Client: The target is a CBS domain-containing protein from Bacillota.

Target sequence: MNILVLLIPKSQVEFVEDTFTIRQTIEKMSHHHYSAIPVINGKGEYVGTIKEGDLLWYIKENCDLNYKNAEHICIKEINRIKDNIAINSRQTVEELLDLSMEQNFIPVVDDFNHFIGIVTRKSIIKYLIKNKN

Starting minibinder: SMKMILKILNEALVEAVKLYLAKPGLSEAQEERIQKIMSKAIDLMPGDYDEMTEEEIQAYAKSKGITKEDLLNAIKQLQDVIKELQ

Predicted starting complex, target first:
């Protein structure tokens, strides 16, 4: 099963660049009510997923940091506990099922690791149950 | 906690989906009923529940009008589906 049928393309996905500051990232996540957001680099490659918990832990670990200081720290400096696992557009449906149960969204990349979009847990499961055999 | 209930719901959903996909020869009525149960469970859960605090989960549930009873009923329905498909 080709996963591109379920793809939400990059142009329709909110993401941040790894050069975003902590403040910019918080503002974008808050505006869209996201608890997790994909991170890409300047070459368009998927580099990871920032989660609210990652930001909270960074602030807690750096006692002097507050929202005023968040304008000076880029998110590529943030230790991320667990990035969402990305898939290549050629992976099988069965691999997507297990992963979709552990991740709200799955980043999709091409053969050069360029971020092309996401697929969601809901879309994967609904597609699989509707298209059984 | 509601987070633990969501974890149990997710586990039941995964099991039910796997059994459903592997089961041949279901009637059209069985497939429709089981699909509705699984879709309802999917719609109840925040996708990133394991990344959320208990407070965030409570706020999500309140904003969606989702009660603890809704989650427990969905678990029960999925457990019945699992038993039916085994």
């Amino acid at each position: 099963m080709n996963i591109l049928v379920l793809l939400i393309p990059k142009s329709q996905v909110e993401f941040v660049e790894d050069t975003f500051t902590i403040r910019q990232t918080i503002e974008k996540m808050s505006h869209h009510h996201y608890s997790a957001i994909p991170v890409i680099n300047g070459k368009g490659e998927y580099v990871g997923t920032i989660k609210e918990g990652d930001l909270l832990w960074y602030i807690k670990e750096n006692c002097d940091l507050n929202y005023k200081n968040a304008e000076h720290i880029c998110i590529k400096e943030i230790n991320r506990i667990k990035d969402n696992i990305a898939i290549n557009s050629r992976q099988t449906v069965e691999e997507l099922l297990d992963l979709s149960m552990e991740q709200n969204f799955i980043p999709v990349v091409d053969d050069f690791n360029h971020f092309i979009g996401i697929v969601t847990r809901k879309s994967i499961i609904k597609y699989l149950i509707k298209n059984k055999n | 906690s509601m987070k633990m209930i969501l974890k149990i719901l997710n586990e039941a959903l995964v099991e039910a989906v796997k059994l459903y996909l592997a089961k041949p020869g279901l009637s059209e009525a069985q497939e429709e009923r089981i699909q509705k149960i699984m879709s309802k469970a999917i719609d109840l859960m925040p996708g990133d529940y394991d990344e959320m605090t208990e407070e965030e989960i409570q706020a999500y549930a309140k904003s969606k009008g989702i009660t603890k009873e809704d989650l427990l009923n969905a678990i029960k329905q999925l457990q019945d589906v699992i038993k039916e498909l085994q």

Consultant: The structures and binding effects discussed here are computed predictions, not experimental measurements.

Client: What does Gly47Thr do to the binder?

Consultant: Predicted affinity falls. Gly47 lies in a loop and hydrogen-bonds through its backbone to the target's Arg121. The mutant has no reliable bound structure, so I can only infer that branched threonine suits this loop less well than flexible glycine.

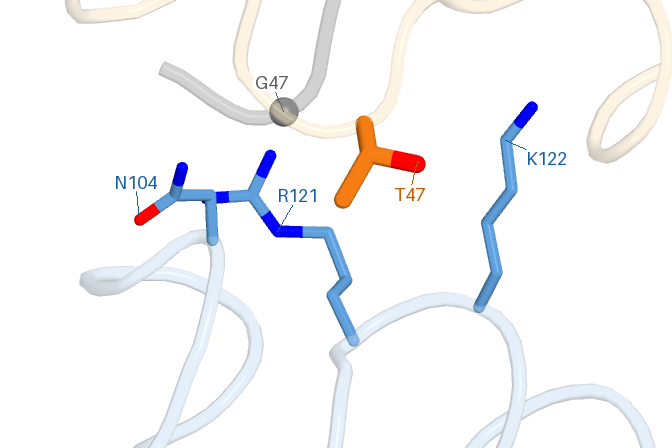
Gly47Thr near target Asn104, Arg121 and Lys122, with the old residue gray, the new one orange and the target's residues blue. Throughout, dashed lines are the polar contacts of just the one model drawn; the text counts only contacts that most of the models share.

Client: What about Ile42Tyr + Asp50Met?

Consultant: Predicted binding is much weaker. Ile42, in helix 2, rests against target Lys122 and Ile125, while loop residue Asp50 only grazes target Glu102. Tyrosine may be too bulky, but the mutant's placement is uncertain and either substitution could be responsible.

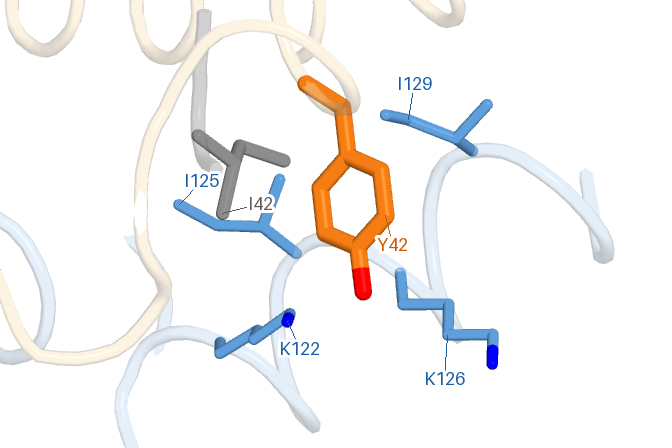
Ile42Tyr beside target Lys122, Ile125, Lys126 and Ile129.

Client: And Val17Trp + Glu51Gln?

Consultant: The predicted effect is strongly negative. Val17, in helix 1, packs against target Leu97, and loop residue Glu51 forms a salt bridge with target Lys51. The pair adds bulk and removes a charge, and with no dependable model of the complex, I cannot separate those effects.

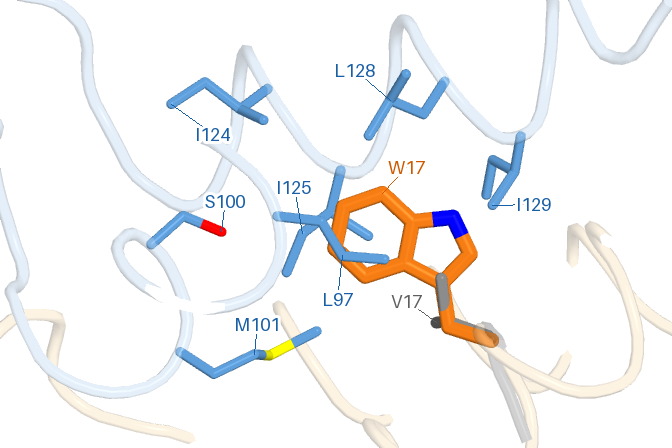
Val17Trp laid onto the starting design's pose, near target Leu97, Met101, Ile125 and Leu128.

Client: How does Lys18Ile fare?

Consultant: It is predicted to impair binding. Lys18, in helix 1, makes a salt bridge with target Asp98, which isoleucine cannot form. That loss is a plausible cause, although the mutant's contacts are unresolved.

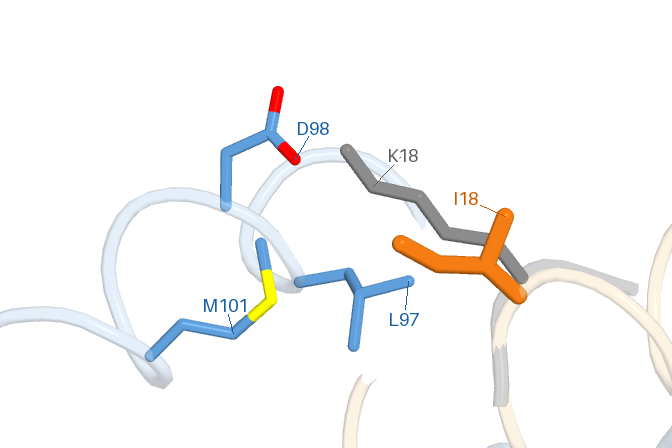
Lys18Ile with target Leu97, Asp98 and Met101.

Client: What happens with Asp43Tyr + Gly47Thr?

Consultant: This mutant is less likely to bind, by the model. Tyrosine removes the helix 2 charge that pairs with target Lys126, and no clear binding arrangement emerges. Gly47Thr is unfavorable by itself, however, so Asp43Tyr cannot be judged separately.

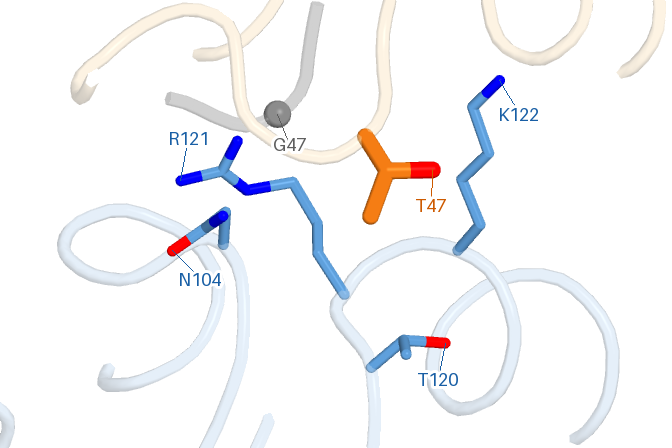
Gly47Thr near target Asn104, Thr120, Arg121 and Lys122.

Client: And Met45Leu?

Consultant: Predicted affinity is essentially unchanged. Neither methionine nor leucine keeps steady contact with the target from this loop position, which fits a neutral swap. The starting sequence remains the working design.

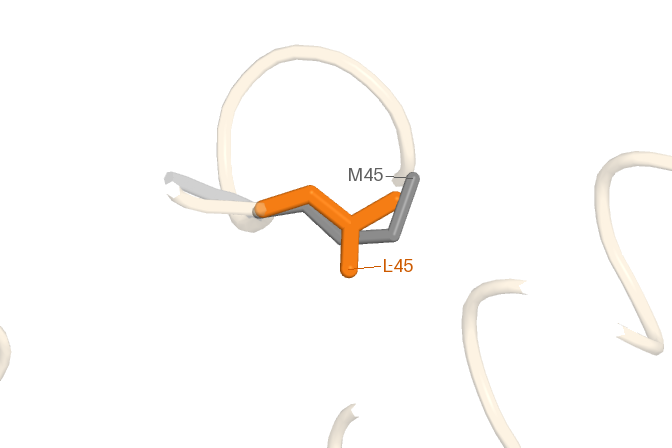
Met45Leu, with no target residue close enough to draw.

Client: What does Val17Trp do alone?

Consultant: Predicted affinity falls sharply, so this substitution could account for the earlier result with Glu51Gln. The mutant cannot be placed with confidence, but tryptophan's large rings probably overfill the space where valine meets target Leu97.

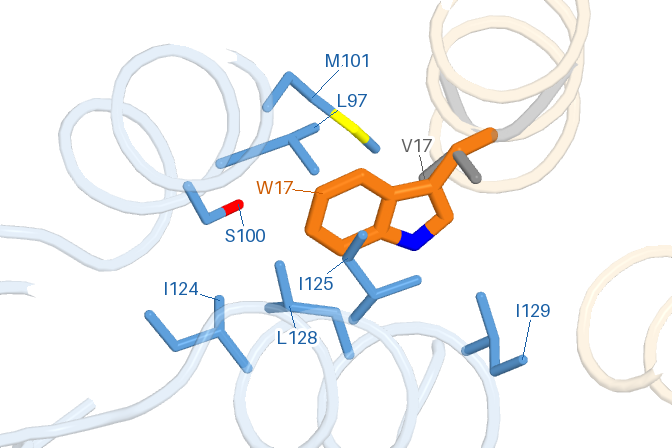
Val17Trp overlaid on the starting design's pose, among target Leu97, Met101, Ile125 and Leu128.

Client: How about Ser39Thr + Lys68Glu?

Consultant: The predicted effect is positive, and both substitutions enter the working design. Thr39, in helix 2, only brushes target Lys126 and Ile129, as serine does. Position 68, in helix 4, has no lasting target contact either way. Binder Met45 gains a backbone hydrogen bond to target Lys122, but the substituted residues' own contacts do not explain the gain, and neither can take sole credit.

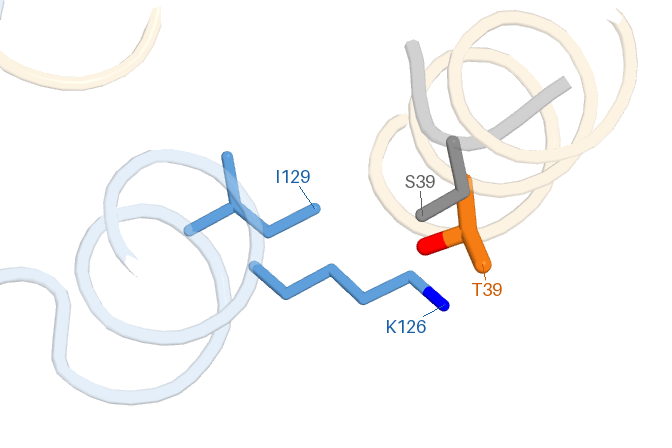
Ser39Thr beside target Lys126 and Ile129.

Client: What does Gly47Gln do on that background?

Consultant: Predicted binding is weaker, so glycine stays. Glutamine keeps the backbone bond to target Arg121, hydrogen-bonds to the backbones of target Asn104 and Lys122, and lies against that lysine. Some packing appears elsewhere, but binder Tyr20 loses contact with target Ile129, and binder Asp48 loses its hydrogen bond to target Ser35. Accommodating a side chain may cost the loop more than the new contacts repay.

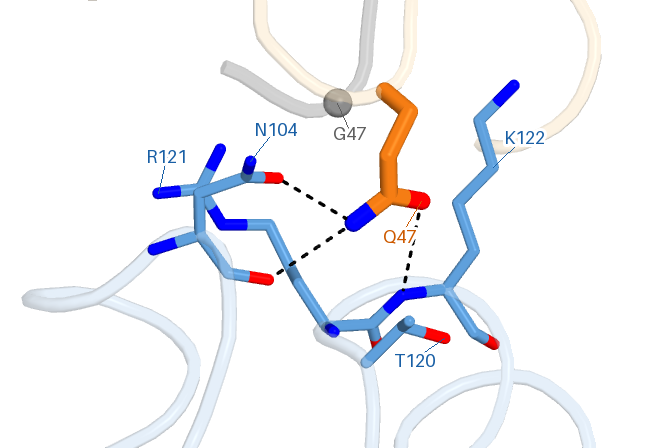
Gly47Gln with target Asn104, Thr120, Arg121 and Lys122.

Client: And Gly47Arg?

Consultant: It is predicted to impair binding severely. No trustworthy complex shows whether the bond to target Arg121 survives. Threonine, glutamine and arginine all do worse than glycine, suggesting that this loop needs its small size or backbone freedom.

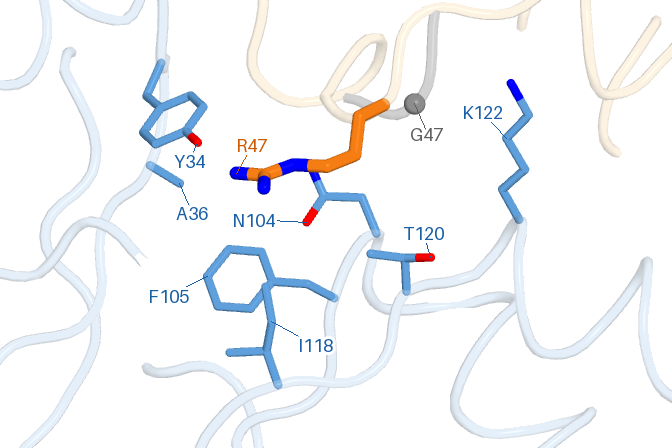
Gly47Arg among target Tyr34, Asn104, Phe105 and Lys122.

Client: What about Leu21Lys?

Consultant: Predicted affinity rises, and Lys21 joins the working design. Like leucine, this helix 1 lysine packs against target Leu128 and Lys132, but it also hydrogen-bonds to the backbones of target Asn131 and Lys132. Its long carbon chain probably stands in for leucine while its amino tip reaches backbone oxygens.

Elsewhere, binder Leu13 and Val14 gain packing with target Ile125 and Leu97, respectively, and binder Tyr20 gains a backbone hydrogen bond to target Lys132. These gains apparently outweigh the loss of binder Glu31's salt bridge to that lysine and of binder Val17 and Tyr20 contacts with target Ile129.

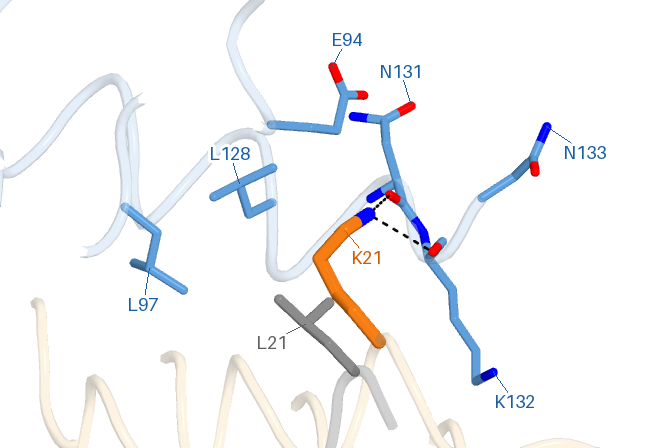
Leu21Lys near target Leu128, Asn131, Lys132 and Asn133.

Client: How does Tyr49Ser fare?

Consultant: By the model, it is far less likely to bind, so tyrosine stays. In the loop, Tyr49 only skims target Met101 and Arg121, and serine similarly skims Asn104 and Arg121. Yet backbone hydrogen bonds from binder Ile42 to target Lys122 and from binder Gly47 to target Arg121 disappear, while new contacts form with target Met101 and Ser35. The ring may support the loop's shape despite its slight direct contact.

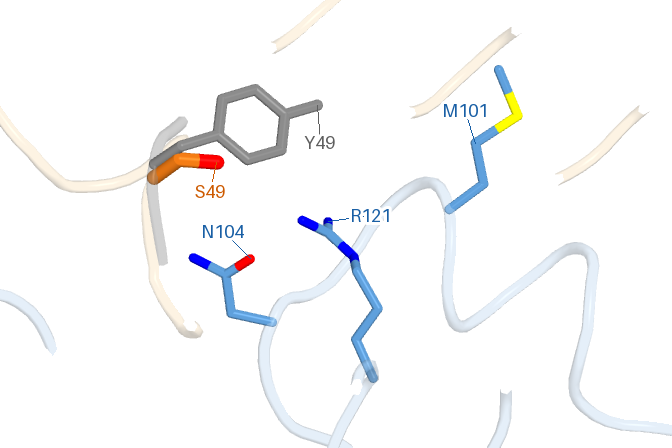
Tyr49Ser with target Met101, Asn104 and Arg121.

Client: And Asn10Leu?

Consultant: Predicted binding is stronger, and Leu10 is carried forward. Asn10, in helix 1, hydrogen-bonds to the backbone of target Met101, whereas leucine nestles against target Met101 and Arg121. Nonpolar contact with methionine and arginine's carbon chain seems worth more here than a hydrogen bond that competes with water.

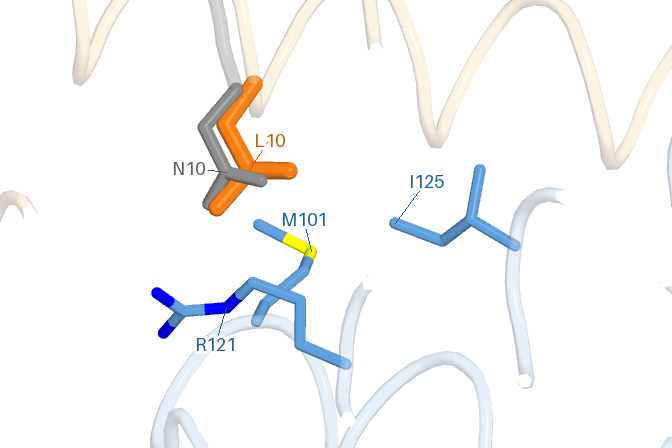
Asn10Leu beside target Met101, Arg121 and Ile125.

Client: What happens with Val14Ala?

Consultant: The predicted effect is about neutral. Val14, in helix 1, touches target Leu97 and Met101, while alanine reaches only Met101. Binder Val17 gains contact with target Leu128, perhaps compensating. The working design keeps valine.

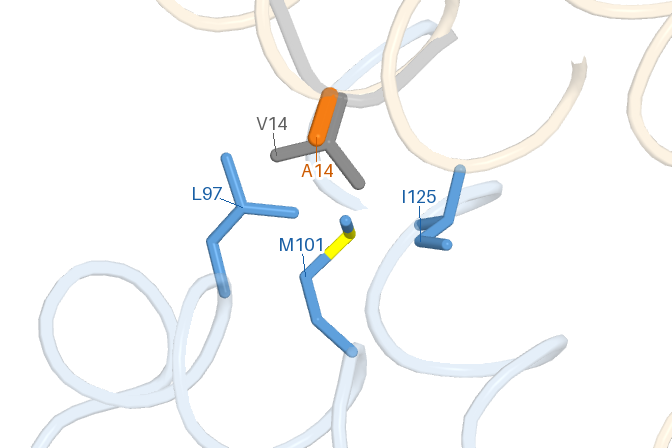
Val14Ala near target Leu97, Met101 and Ile125.

Client: What about Glu51Asp?

Consultant: Predicted affinity hardly moves, and Glu51 stays. Glutamate lies against target Lys51 and forms a salt bridge, while the shorter aspartate only grazes target Ser35, Ala36 and Lys51. That bridge therefore seems to contribute little.

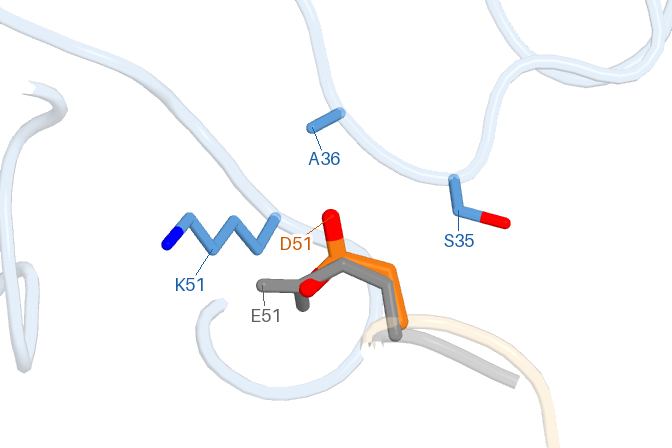
Glu51Asp with target Ser35, Ala36 and Lys51.

Client: And Ile42Gln + Pro46Tyr?

Consultant: The predicted effect is negative, so neither is kept. Gln42 hydrogen-bonds to the backbone of target Lys122 and still meets Ile125 and Lys126, but lacks isoleucine's packing against Lys122. In the loop, Pro46 lightly touches that lysine, while tyrosine finds no steady partner.

Binder Asp43, Met45 and Asp48 also lose their polar links to target Lys126, Lys122 and Ser35, respectively. Poorer nonpolar packing, the loss of proline's rigidity or both could be responsible.

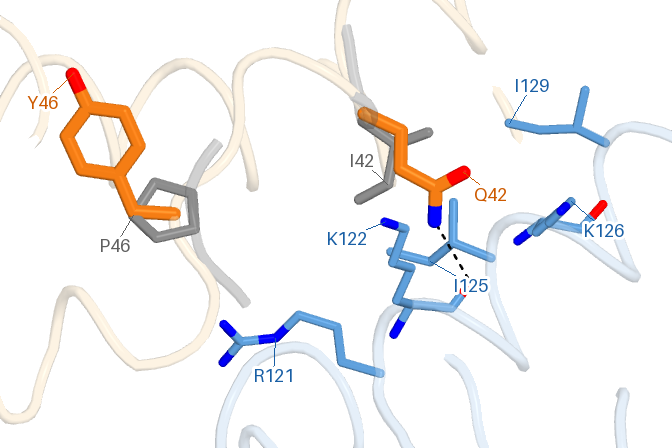
Ile42Gln + Pro46Tyr near target Arg121, Lys122, Ile125 and Lys126.

Client: How does Lys18Arg fare?

Consultant: Predicted binding is about the same, and lysine stays. Arginine preserves the salt bridge with target Asp98 but loses contact with target Leu97. Binder Glu51 meanwhile trades target Lys51 for a hydrogen bond to Ser35. Taken with Lys18Ile, this suggests that positive charge is what matters at position 18.

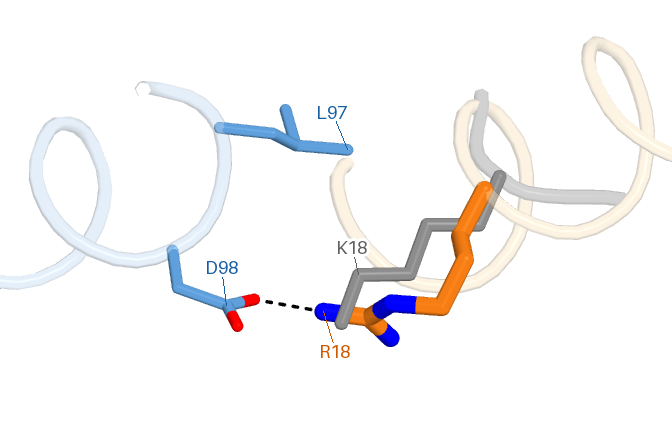
Lys18Arg beside target Leu97 and Asp98.

Client: Which design comes out best overall?

Consultant: The one carrying Asn10Leu + Leu21Lys + Ser39Thr + Lys68Glu. Its predicted binding is much stronger than the starting design's, and its interface is modelled with confidence.

Final sequence: SMKMILKILLEALVEAVKLYKAKPGLSEAQEERIQKIMTKAIDLMPGDYDEMTEEEIQAYAKSKGITEEDLLNAIKQLQDVIKELQ

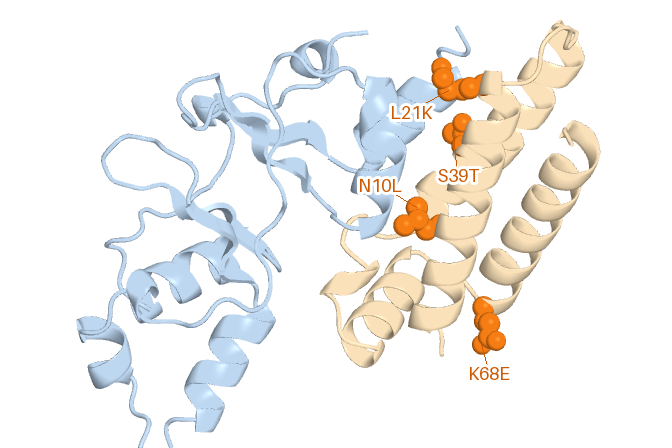
The final complex, with the target pale blue, the binder pale orange and side chains that differ from the start as orange spheres.

Client: What does this target want from a binder?

Consultant: The predictions favor a nonpolar helix 1 face, with Leu10, Leu13, Val14 and Val17 covering target Leu97, Met101 and Ile125. Alanine is tolerated at 14. They also favor lysine or arginine at 18, opposite target Asp98, and lysine at 21, combining packing with hydrogen bonds to the target's C-terminal backbone.

In helix 2, Gln35 and Met38 meet target Ile129, Ile42 sits against target Lys122, Ile125 and Lys126, and Asp43 pairs with Lys126, though no single substitution isolates their value. In the following loop, the predictions favor glycine at 47, bonded to target Arg121, and tyrosine at 49.

They argue against tryptophan's bulk at 17, losing the charge at 18, adding a side chain at 47 and shrinking Tyr49 to serine.